# Fitting a nanobody to a DUF3253 domain-containing protein

How can a binder hold a surface where prolines and small nonpolar patches lie among charged side chains? It must cover the nonpolar parts while leaving polar groups either a partner or access to water. This is the problem posed by a site on a bacterial DUF3253 domain-containing protein.

Target sequence: MTGPHAQAVYLSAMTPTDEEIAQMLLQLARSRGPGKTFCPSEAARALTSDWRPLMPRIRDVAAALPLIATQKGIPVDPVNARGPIRLRLAPDPDQGRRASRG

Starting nanobody: EVQLVESGGGLVQPGGSLRLSCAASGFTFSFYYMSWVRQAPGKGLEWIGRINLDGKASYNPSLKSLVTISRDNSKNTLYLQMNSLRAEDTATYYCAKEVFIQRGAGYGYYMDYWGQGTTVTVSS

Co-folded model of the target and the binder:
């Protein structure tokens, strides 16, 4: 019996795209809710069984998403920070009061 | 490859309404904030508004009463509803994909890809 979950799991064992990484990161951030953090390795483990090689890409993709990275509660650059980081959903941006954006 | 294609522009009389569409492909549409921006002839870019991942929009305060932004993630499409149009709303209208960038403690949202635009002319 082939179902969508079985095919999704099989495809997940292949190298994920940047978009699949982004989807997983945002899904984790939303499920935790505002002000709550998660570990980026949760996204990697959800996407593939051989997840450790994926971690640099996870951090690169996270840097482009509306996620704030921290270490021990202090905001850090997700690409350049040494050691484990936590991610959380960034606040929505300001309304368009700034003239340079239009 | 990222593509954004606006449509729905044309000639409309003052007081009229128009709905613009932006068809997105080449990326997972639901993961990105999207914006509408316009440029009147001979003028600079004017930001209209942005829609977040949950479908909540924020607007340029000067345009807030005239526009509504929505998205349909199942169709990879962004919309701009415009009402009570006036001659000064004549412009080329663009949709844009936003990307979030964090550098250390600082962060921001930036437009990395733009559509070709659709032209709206408001004239009698």
């Amino acid at each position: 019996m082939t179902g969508p979950h079985a095919q999704a799991v099989y495809l997940s064992a292949m190298t994920p795209t940047d978009e699949e990484i982004a989807q997983m990161l945002l899904q984790l951030a939303r499920s935790r809710g505002p002000g709550k953090t998660f570990c980026p390795s949760e996204a990697a483990r959800a996407l593939t069984s051989d997840w450790r090689p994926l971690m640099p890409r996870i951090r690169d993709v996270a840097a482009a998403l509306p996620l704030i990275a921290t270490q021990k509660g202090i905001p850090v650059d997700p690409v350049n920070a040494r050691g484990p980081i936590r991610l959380r959903l960034a606040p929505d941006p300001d309304q368009g009061r700034r003239a340079s954006r239009g | 490859e990222v593509q954004l294609v606006e449509s729905g522009g044309g000639l409309v009389q003052p007081g009229g309404s128009l709905r613009l569409s932006c068809a997105a492909s080449g990326f997972t549409f639901s993961f990105y904030y999207m914006s509408w921006v316009r440029q009147a002839p001979g003028k600079g870019l004017e930001w209209i508004g942005r829609i977040n991942l949950d479908g909540k929009a924020s607007y340029n305060p000067s345009l807030k009463s005239l526009v509504t932004i929505s998205r349909d993630n199942s169709k990879n499409t962004l919309y701009l509803q415009m009402n009570s149009l006036r001659a000064e709303d004549t412009a080329t209208y663009y949709c844009a994909k936003e990307v979030f960038i964090q550098r250390g403690a600082g962060y921001g949202y930036y437009m990395d890809y733009w559509g070709q635009g659709t032209t709206v002319t408001v004239s009698s």

All structures and binding outcomes here are computed, and none has been checked by experiment. Numbering runs sequentially along each chain rather than following an antibody scheme.

Initially, the binder's CDR1 loop lies against the target helix carrying E19, A22 and Q23, while CDR2 and CDR3 reach the target stretches around P66 and P93. Each step alters the current lead, meaning the best design so far.

## Step 1: F29L + A105G

Binder F29 in CDR1 has no stable target contact, and A105 in CDR3 only grazes target P75. The predicted effect of the pair is that binding gets stronger, and this variant becomes the current lead.

Neither new residue holds the target. Binder T28 exchanges packing on target E19 for a hydrogen bond, while binder W47 and L53 lose target R101 and L26, respectively. These changes do not clearly explain the gain.

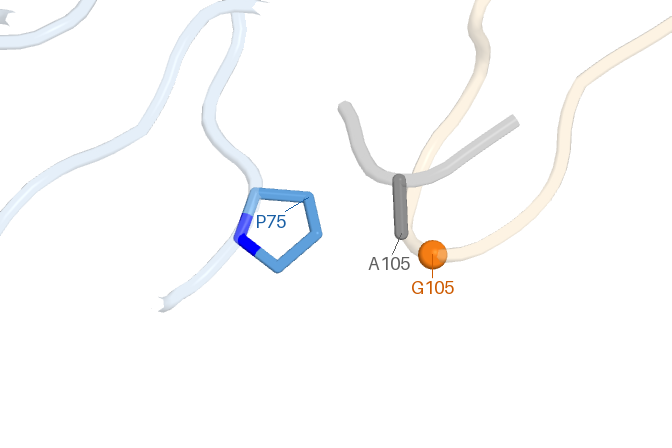
A105G beside target P75, with the old side chain in gray, the new in orange and target residues in blue. Here and below, any dashes link polar atoms that lie close in one sampled model; some don't hold up in repeat predictions, and the text doesn't count them.

## Step 2: Y33S + Y59T

Binder Y33 in CDR1 hydrogen-bonds to target D92 and rests against D92 and P93; binder Y59 in CDR2 brushes target Q95. Carrying both substitutions, the binder is predicted to bind far worse than the current lead, which stays.

No reliable binding arrangement emerges. Serine lacks tyrosine's ring and reach, a plausible cause, although Y59T may contribute.

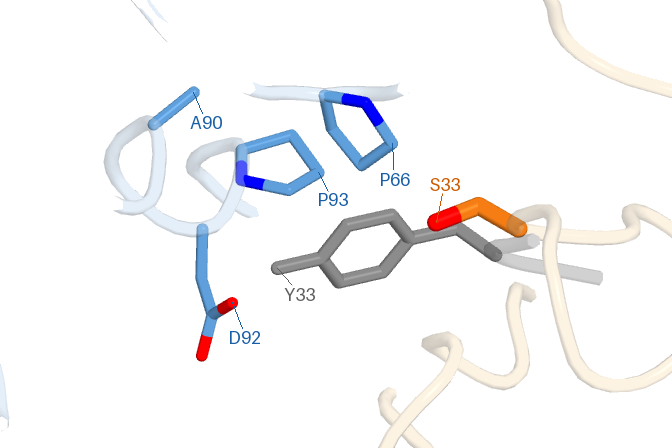
Y33S with target P66, A90, D92 and P93.

## Step 3: F100M + Y107N

In the binder's CDR3, F100 covers target P66, I68 and A90, and Y107 lies on target P91. Compared with the current lead, this variant shows a large predicted loss of affinity and is dropped.

Its placement is uncertain. Removing both rings may leave a nonpolar patch poorly covered, but their roles cannot be separated.

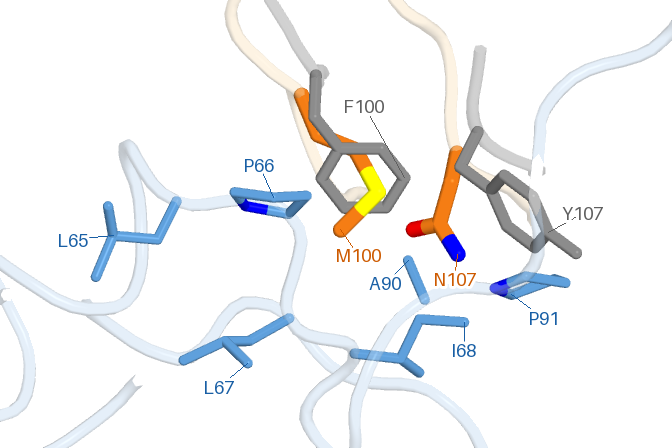
F100M + Y107N near target P66, I68, A90 and P91.

## Step 4: F31R + Y107I

Binder F31 in CDR1 lies along target helix residues E19, A22, Q23 and L26, while binder Y107 meets target P91. The variant's predicted affinity sinks far below that of the current lead, so it is discarded.

The complex cannot be modelled confidently. Arginine might seem suited to target E19, but the loss of flat aromatic surfaces may outweigh any attraction.

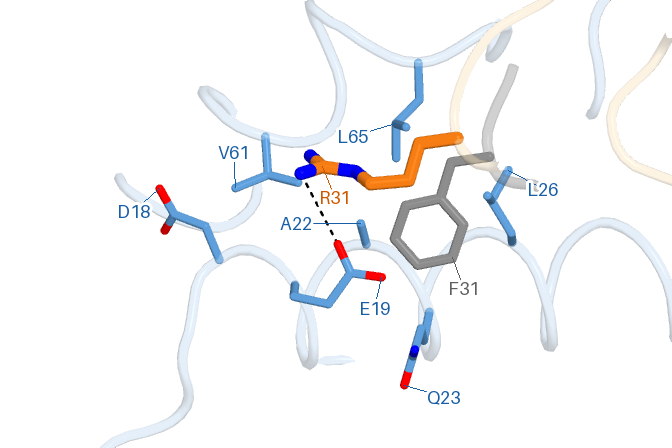
F31R near target E19, A22, Q23 and L26.

## Step 5: L53Y + M111Q

Binder L53 in CDR2 touches target P66, and binder M111 in CDR3 touches target A99. The modelled interface is likely worse than that of the current lead, which is retained.

Without a dependable structure, tyrosine's bulk and glutamine's polarity both remain possible causes.

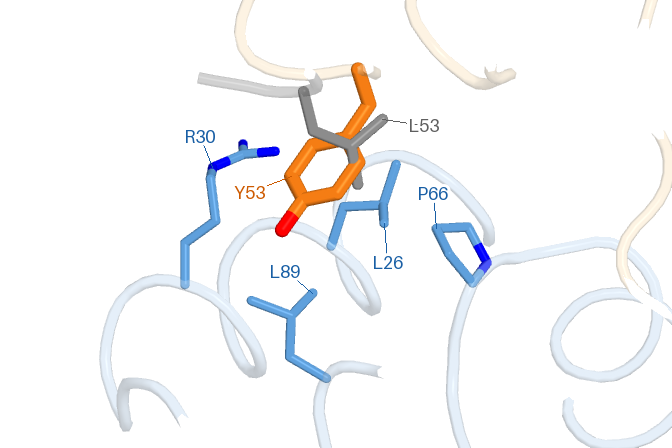
L53Y among target L26, R30, P66 and L89.

## Step 6: Y59S

Binder Y59 makes only glancing contact with target Q95. The expected effect of Y59S is that binding gets neither stronger nor weaker, and the lead keeps tyrosine.

Serine makes no lasting contact. This ring appears dispensable, which points toward Y33S as the costlier substitution in step 2.

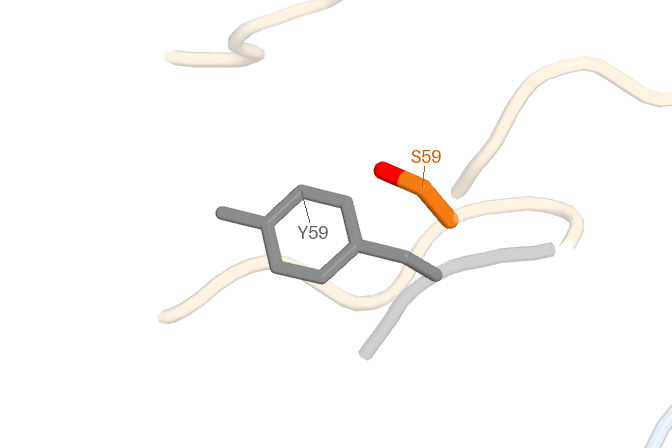
Y59S, with no target residue close enough to draw.

## Step 7: D54E + Y109W

Binder D54 in CDR2 has no regular target partner. Binder Y109 in CDR3 contacts target P66 and P93 and hydrogen-bonds to the P91 backbone. With both substitutions, the binder is expected to bind better and becomes the current lead.

W109 keeps those interactions and adds target A90, while E54 just reaches target R30. Binder Q102 gains a backbone hydrogen bond to target A69, though binder F100 and Y107 lose some packing. The broader indole ring may help, but this step does not isolate it.

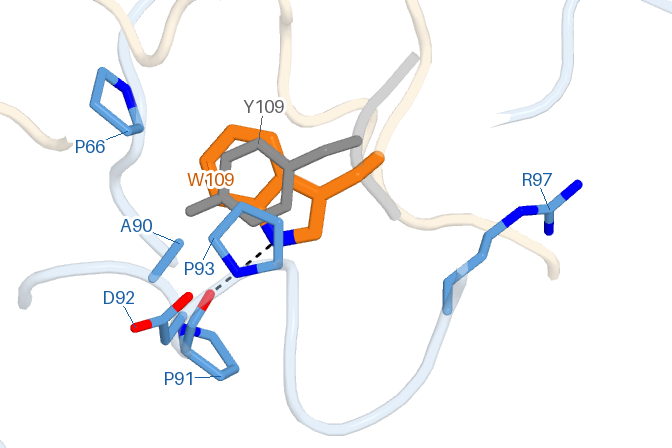
Y109W with target P66, A90, P91 and P93.

## Step 8: Y32E + E98L

Binder Y32 in CDR1 leans on target L65, and binder E98 in CDR3 skims target P93. Relative to the current lead, the pair brings a large computed loss of affinity and is set aside.

No convincing placement results. Putting a carboxylate beside leucine could be costly, and E98L might separately disturb CDR3.

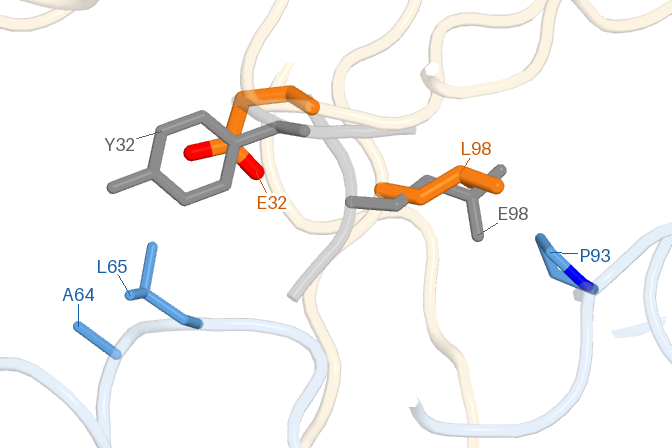
Y32E + E98L with target A64, L65 and P93.

## Step 9: Q102T

Binder Q102 in CDR3 contacts target I68, A69 and P78 and hydrogen-bonds to the backbone of A69 and V76. The Q102T variant's predicted affinity rises above that of the current lead, which it replaces.

Threonine retains only target I68, and binder contacts with target A99 and R101 also disappear. The contacts do not explain the gain; perhaps a shorter, branched side chain costs less to hold still.

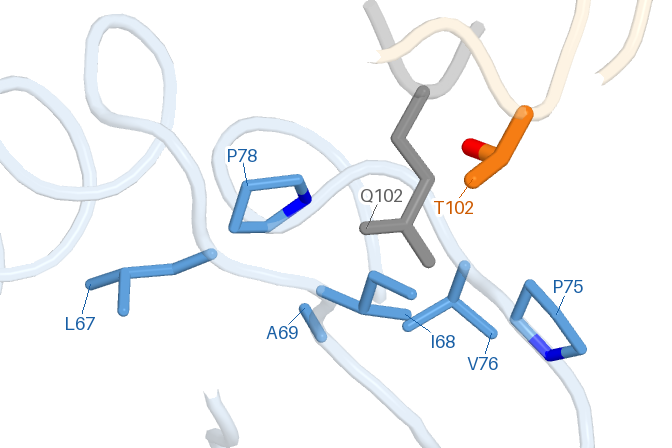
Q102T near target I68, A69, V76 and P78.

## Step 10: Y110I

Binder Y110 in CDR3 has no persistent target contact. With isoleucine, the predicted interface is likely worse, so the current lead stands.

Isoleucine does not engage the target either. Any explanation is indirect, such as tyrosine supporting the loop beside binder W109.

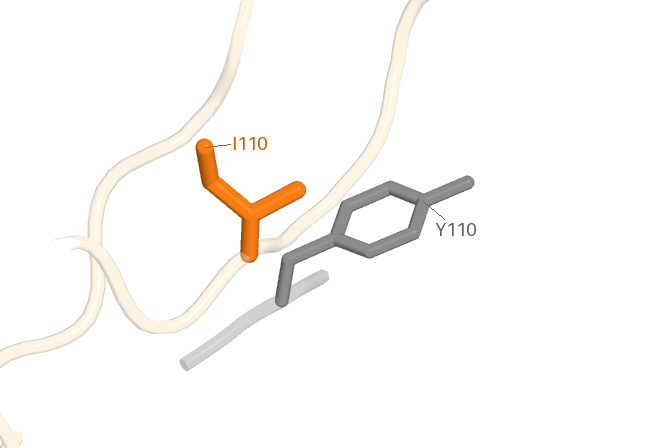
Y110I, with no target residue near enough to show.

## Step 11: G105A + W109Y

Binder G105 makes no stable contact, whereas W109 spans target P66, A90 and P93 and bonds to the P91 backbone. The predicted effect of restoring both starting residues is that binding gets weaker, and neither is kept.

Y109 preserves the hydrogen bond and target P93 but loses P66 and A90; binder A105 finds no partner. This fits a benefit from the larger ring, though alanine could also affect the loop.

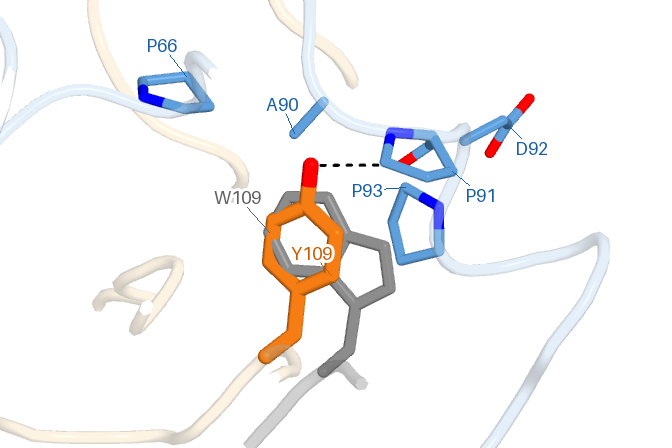
W109Y with target P66, A90, P91 and P93.

## Step 12: F100L + T102Q

Binder F100 now sits against target I68, A90 and P91, and binder T102 also meets I68. Carrying this pair, the binder is predicted to bind far worse, leaving the current lead in place.

The binder shifts. L100 contacts target P66, L67 and I68, and Q102 bonds to the target backbone at L67 and A69. However, binder R50 and S58 lose polar links to target D94, and binder W109 loses its bond to target P91. Those losses may outweigh the new contacts.

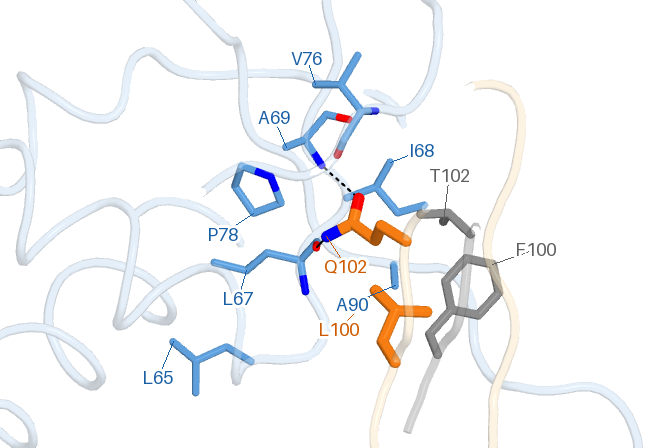
F100L + T102Q near target L67, I68, A69 and A90.

## Step 13: Y33N + F100R

Binder Y33 rests on target P93, and binder F100 on target I68, A90 and P91. Against the current lead, the variant shows a large predicted drop in affinity and is not retained.

Its position is unresolved. Both substitutions put polar groups where rings met nonpolar surface, so either could be responsible.

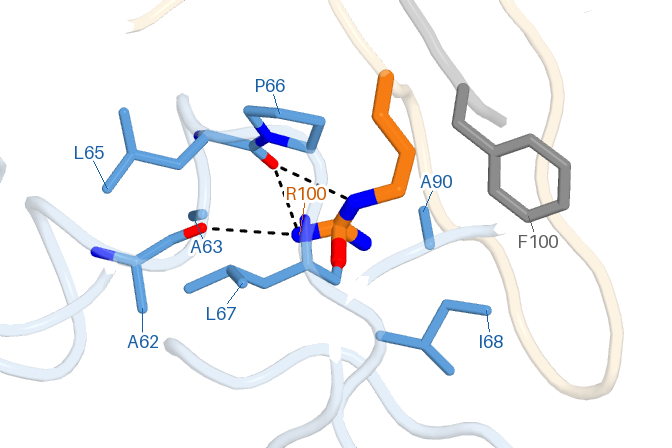
F100R near target L65, P66, I68 and A90.

## Step 14: L53I

Binder L53 contacts target P66. The L53I variant's computed affinity falls below that of the current lead, so leucine stays.

The binder moves, and isoleucine meets target L26 and R30 instead. Because these side chains are isomers, the position of the branch appears to matter.

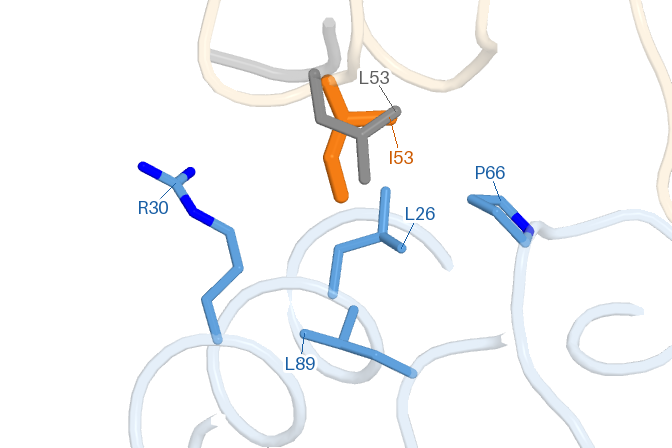
L53I among target L26, R30, P66 and L89.

## Step 15: F31L

Binder F31 touches target E19, A22, Q23, L26 and L65. With leucine, the computed interface is likely far worse, and the current lead is unchanged.

No trustworthy complex emerges. Tested alone, this substitution suggests that nonpolar character is insufficient and that the helix favors a broad, flat ring.

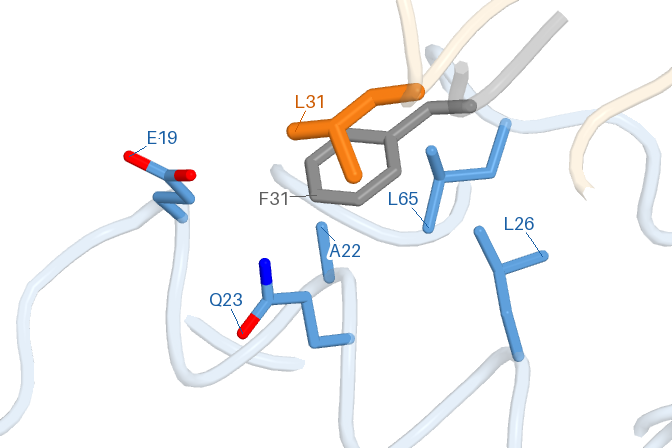
F31L with target E19, A22, Q23, L26 and L65.

## Step 16: Y32W

Binder Y32 lies against target L65 and P66 and hydrogen-bonds to the A64 backbone. The predicted effect of Y32W is that binding gets much weaker, so tyrosine remains.

The variant cannot be placed reliably. Tryptophan is bulkier and lacks the hydroxyl, so it may spoil both the fit and the bond.

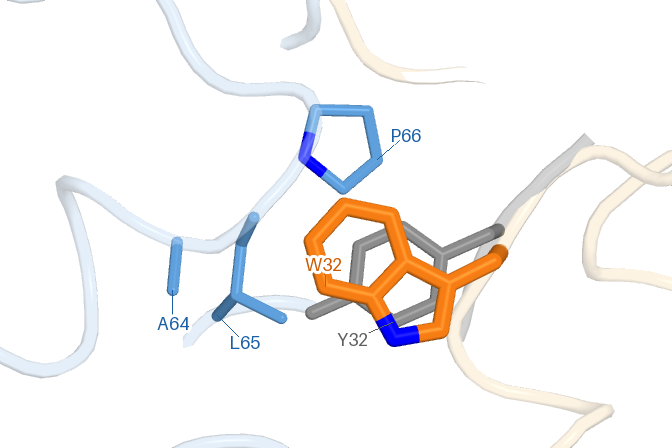
Y32W beside target A64, L65 and P66.

## Step 17: W109F

Binder W109 covers target P66, A90 and P93 while bonding to the P91 backbone. With phenylalanine, the binder is expected to bind far worse than the current lead, which is kept.

The binder shifts, and F109 retains target P66 and P93 but loses A90 and the hydrogen bond. Tyrosine and tryptophan can both donate that bond, so its absence plausibly explains much of the loss.

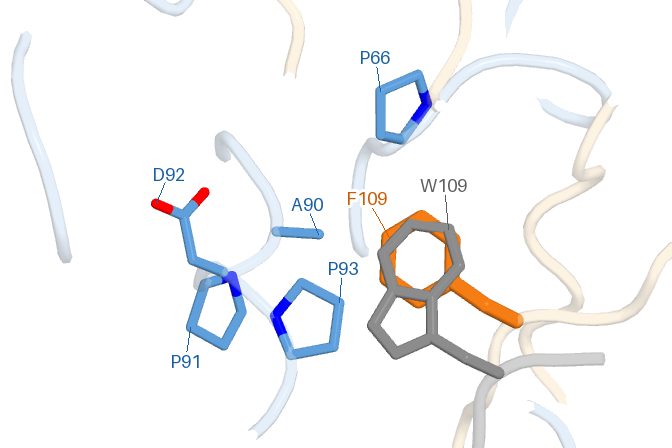
W109F with target P66, A90, P91 and P93.

## Step 18: R50Y + F100V

Binder R50 in CDR2 touches target P93 and forms a salt bridge with D94; binder F100 contacts target I68, A90 and P91. Compared with the current lead, this variant shows a predicted gain in affinity and takes its place.

In a shifted arrangement, Y50 lies on target D92 and P93 and bonds to the P93 backbone, while V100 meets target P66. Binder Y33 regains its bond to target D92, though binder S58 loses its bond to target D94. A better fit along this target loop may underlie the gain, which belongs to the pair.

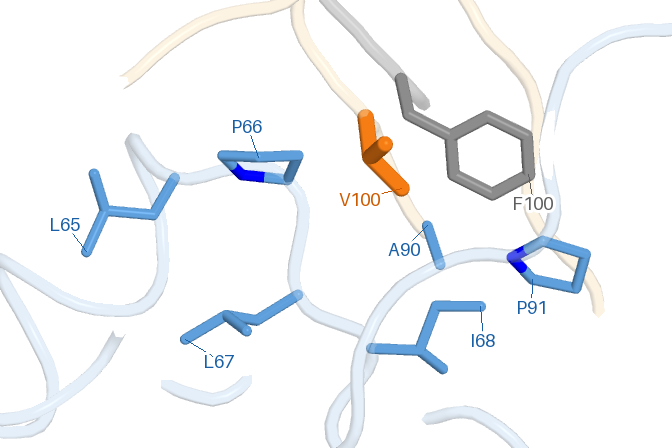
F100V near target P66, I68, A90 and P91.

## Step 19: Y50R + Y107G

Binder Y50 engages target D92 and P93, including the P93 backbone, and binder Y107 covers target I68 and P91. The variant's predicted affinity sinks far below that of the current lead, so both tyrosines stay.

No credible arrangement is found. Arginine is tolerated in earlier leads, which casts suspicion on Y107G, but those leads have F100 rather than V100.

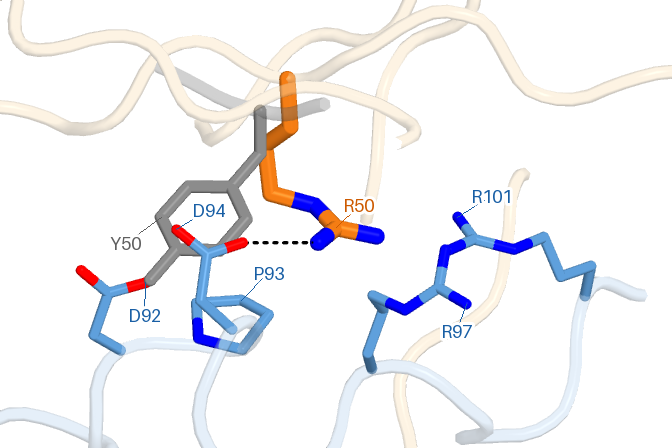
Y50R near target D92, P93, D94 and R97.

## The resulting design

The best design comes from step 18 and carries F29L + R50Y + D54E + F100V + Q102T + A105G + Y109W. It is predicted to bind far better than the starting nanobody, with a confidently modelled interface.

Final sequence: EVQLVESGGGLVQPGGSLRLSCAASGFTLSFYYMSWVRQAPGKGLEWIGYINLEGKASYNPSLKSLVTISRDNSKNTLYLQMNSLRAEDTATYYCAKEVVITRGGGYGWYMDYWGQGTTVTVSS

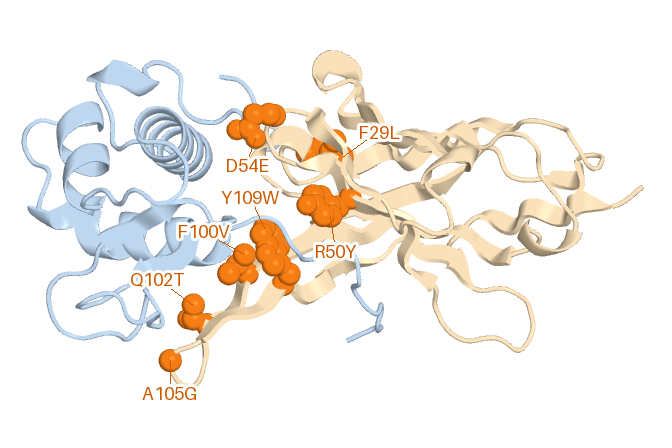
The final complex, with the target in pale blue, the binder in pale orange and side chains that differ from the start as orange spheres.

## What this target wants from a binder

The predictions favor aromatic rings that cover nonpolar surface, often while donating a hydrogen bond. Single substitutions give the clearest support for binder F31 on the target helix, Y32 beside target L65, and W109 against target P66 and P93 with a bond to the P91 backbone. They also favor leucine at binder position 53 and threonine at 102, which in the final model bonds to the target backbone at V76 and D77.

Paired substitutions give less direct support for binder Y33 and Y50 along target D92 and P93, and for binder Y107 over target I68 and P91. Valine suits binder position 100 in the company of Y50. Binder E54 and E98 end in salt bridges with target R30 and R97, respectively, though neither is tested alone.

In the binder, the predictions argue against shrinking F31, enlarging Y32, removing the donor at 109 or changing the branching at 53. Stripping the rings from 33 or 107 also looks risky, and even Y110, with no lasting target contact, appears worth keeping.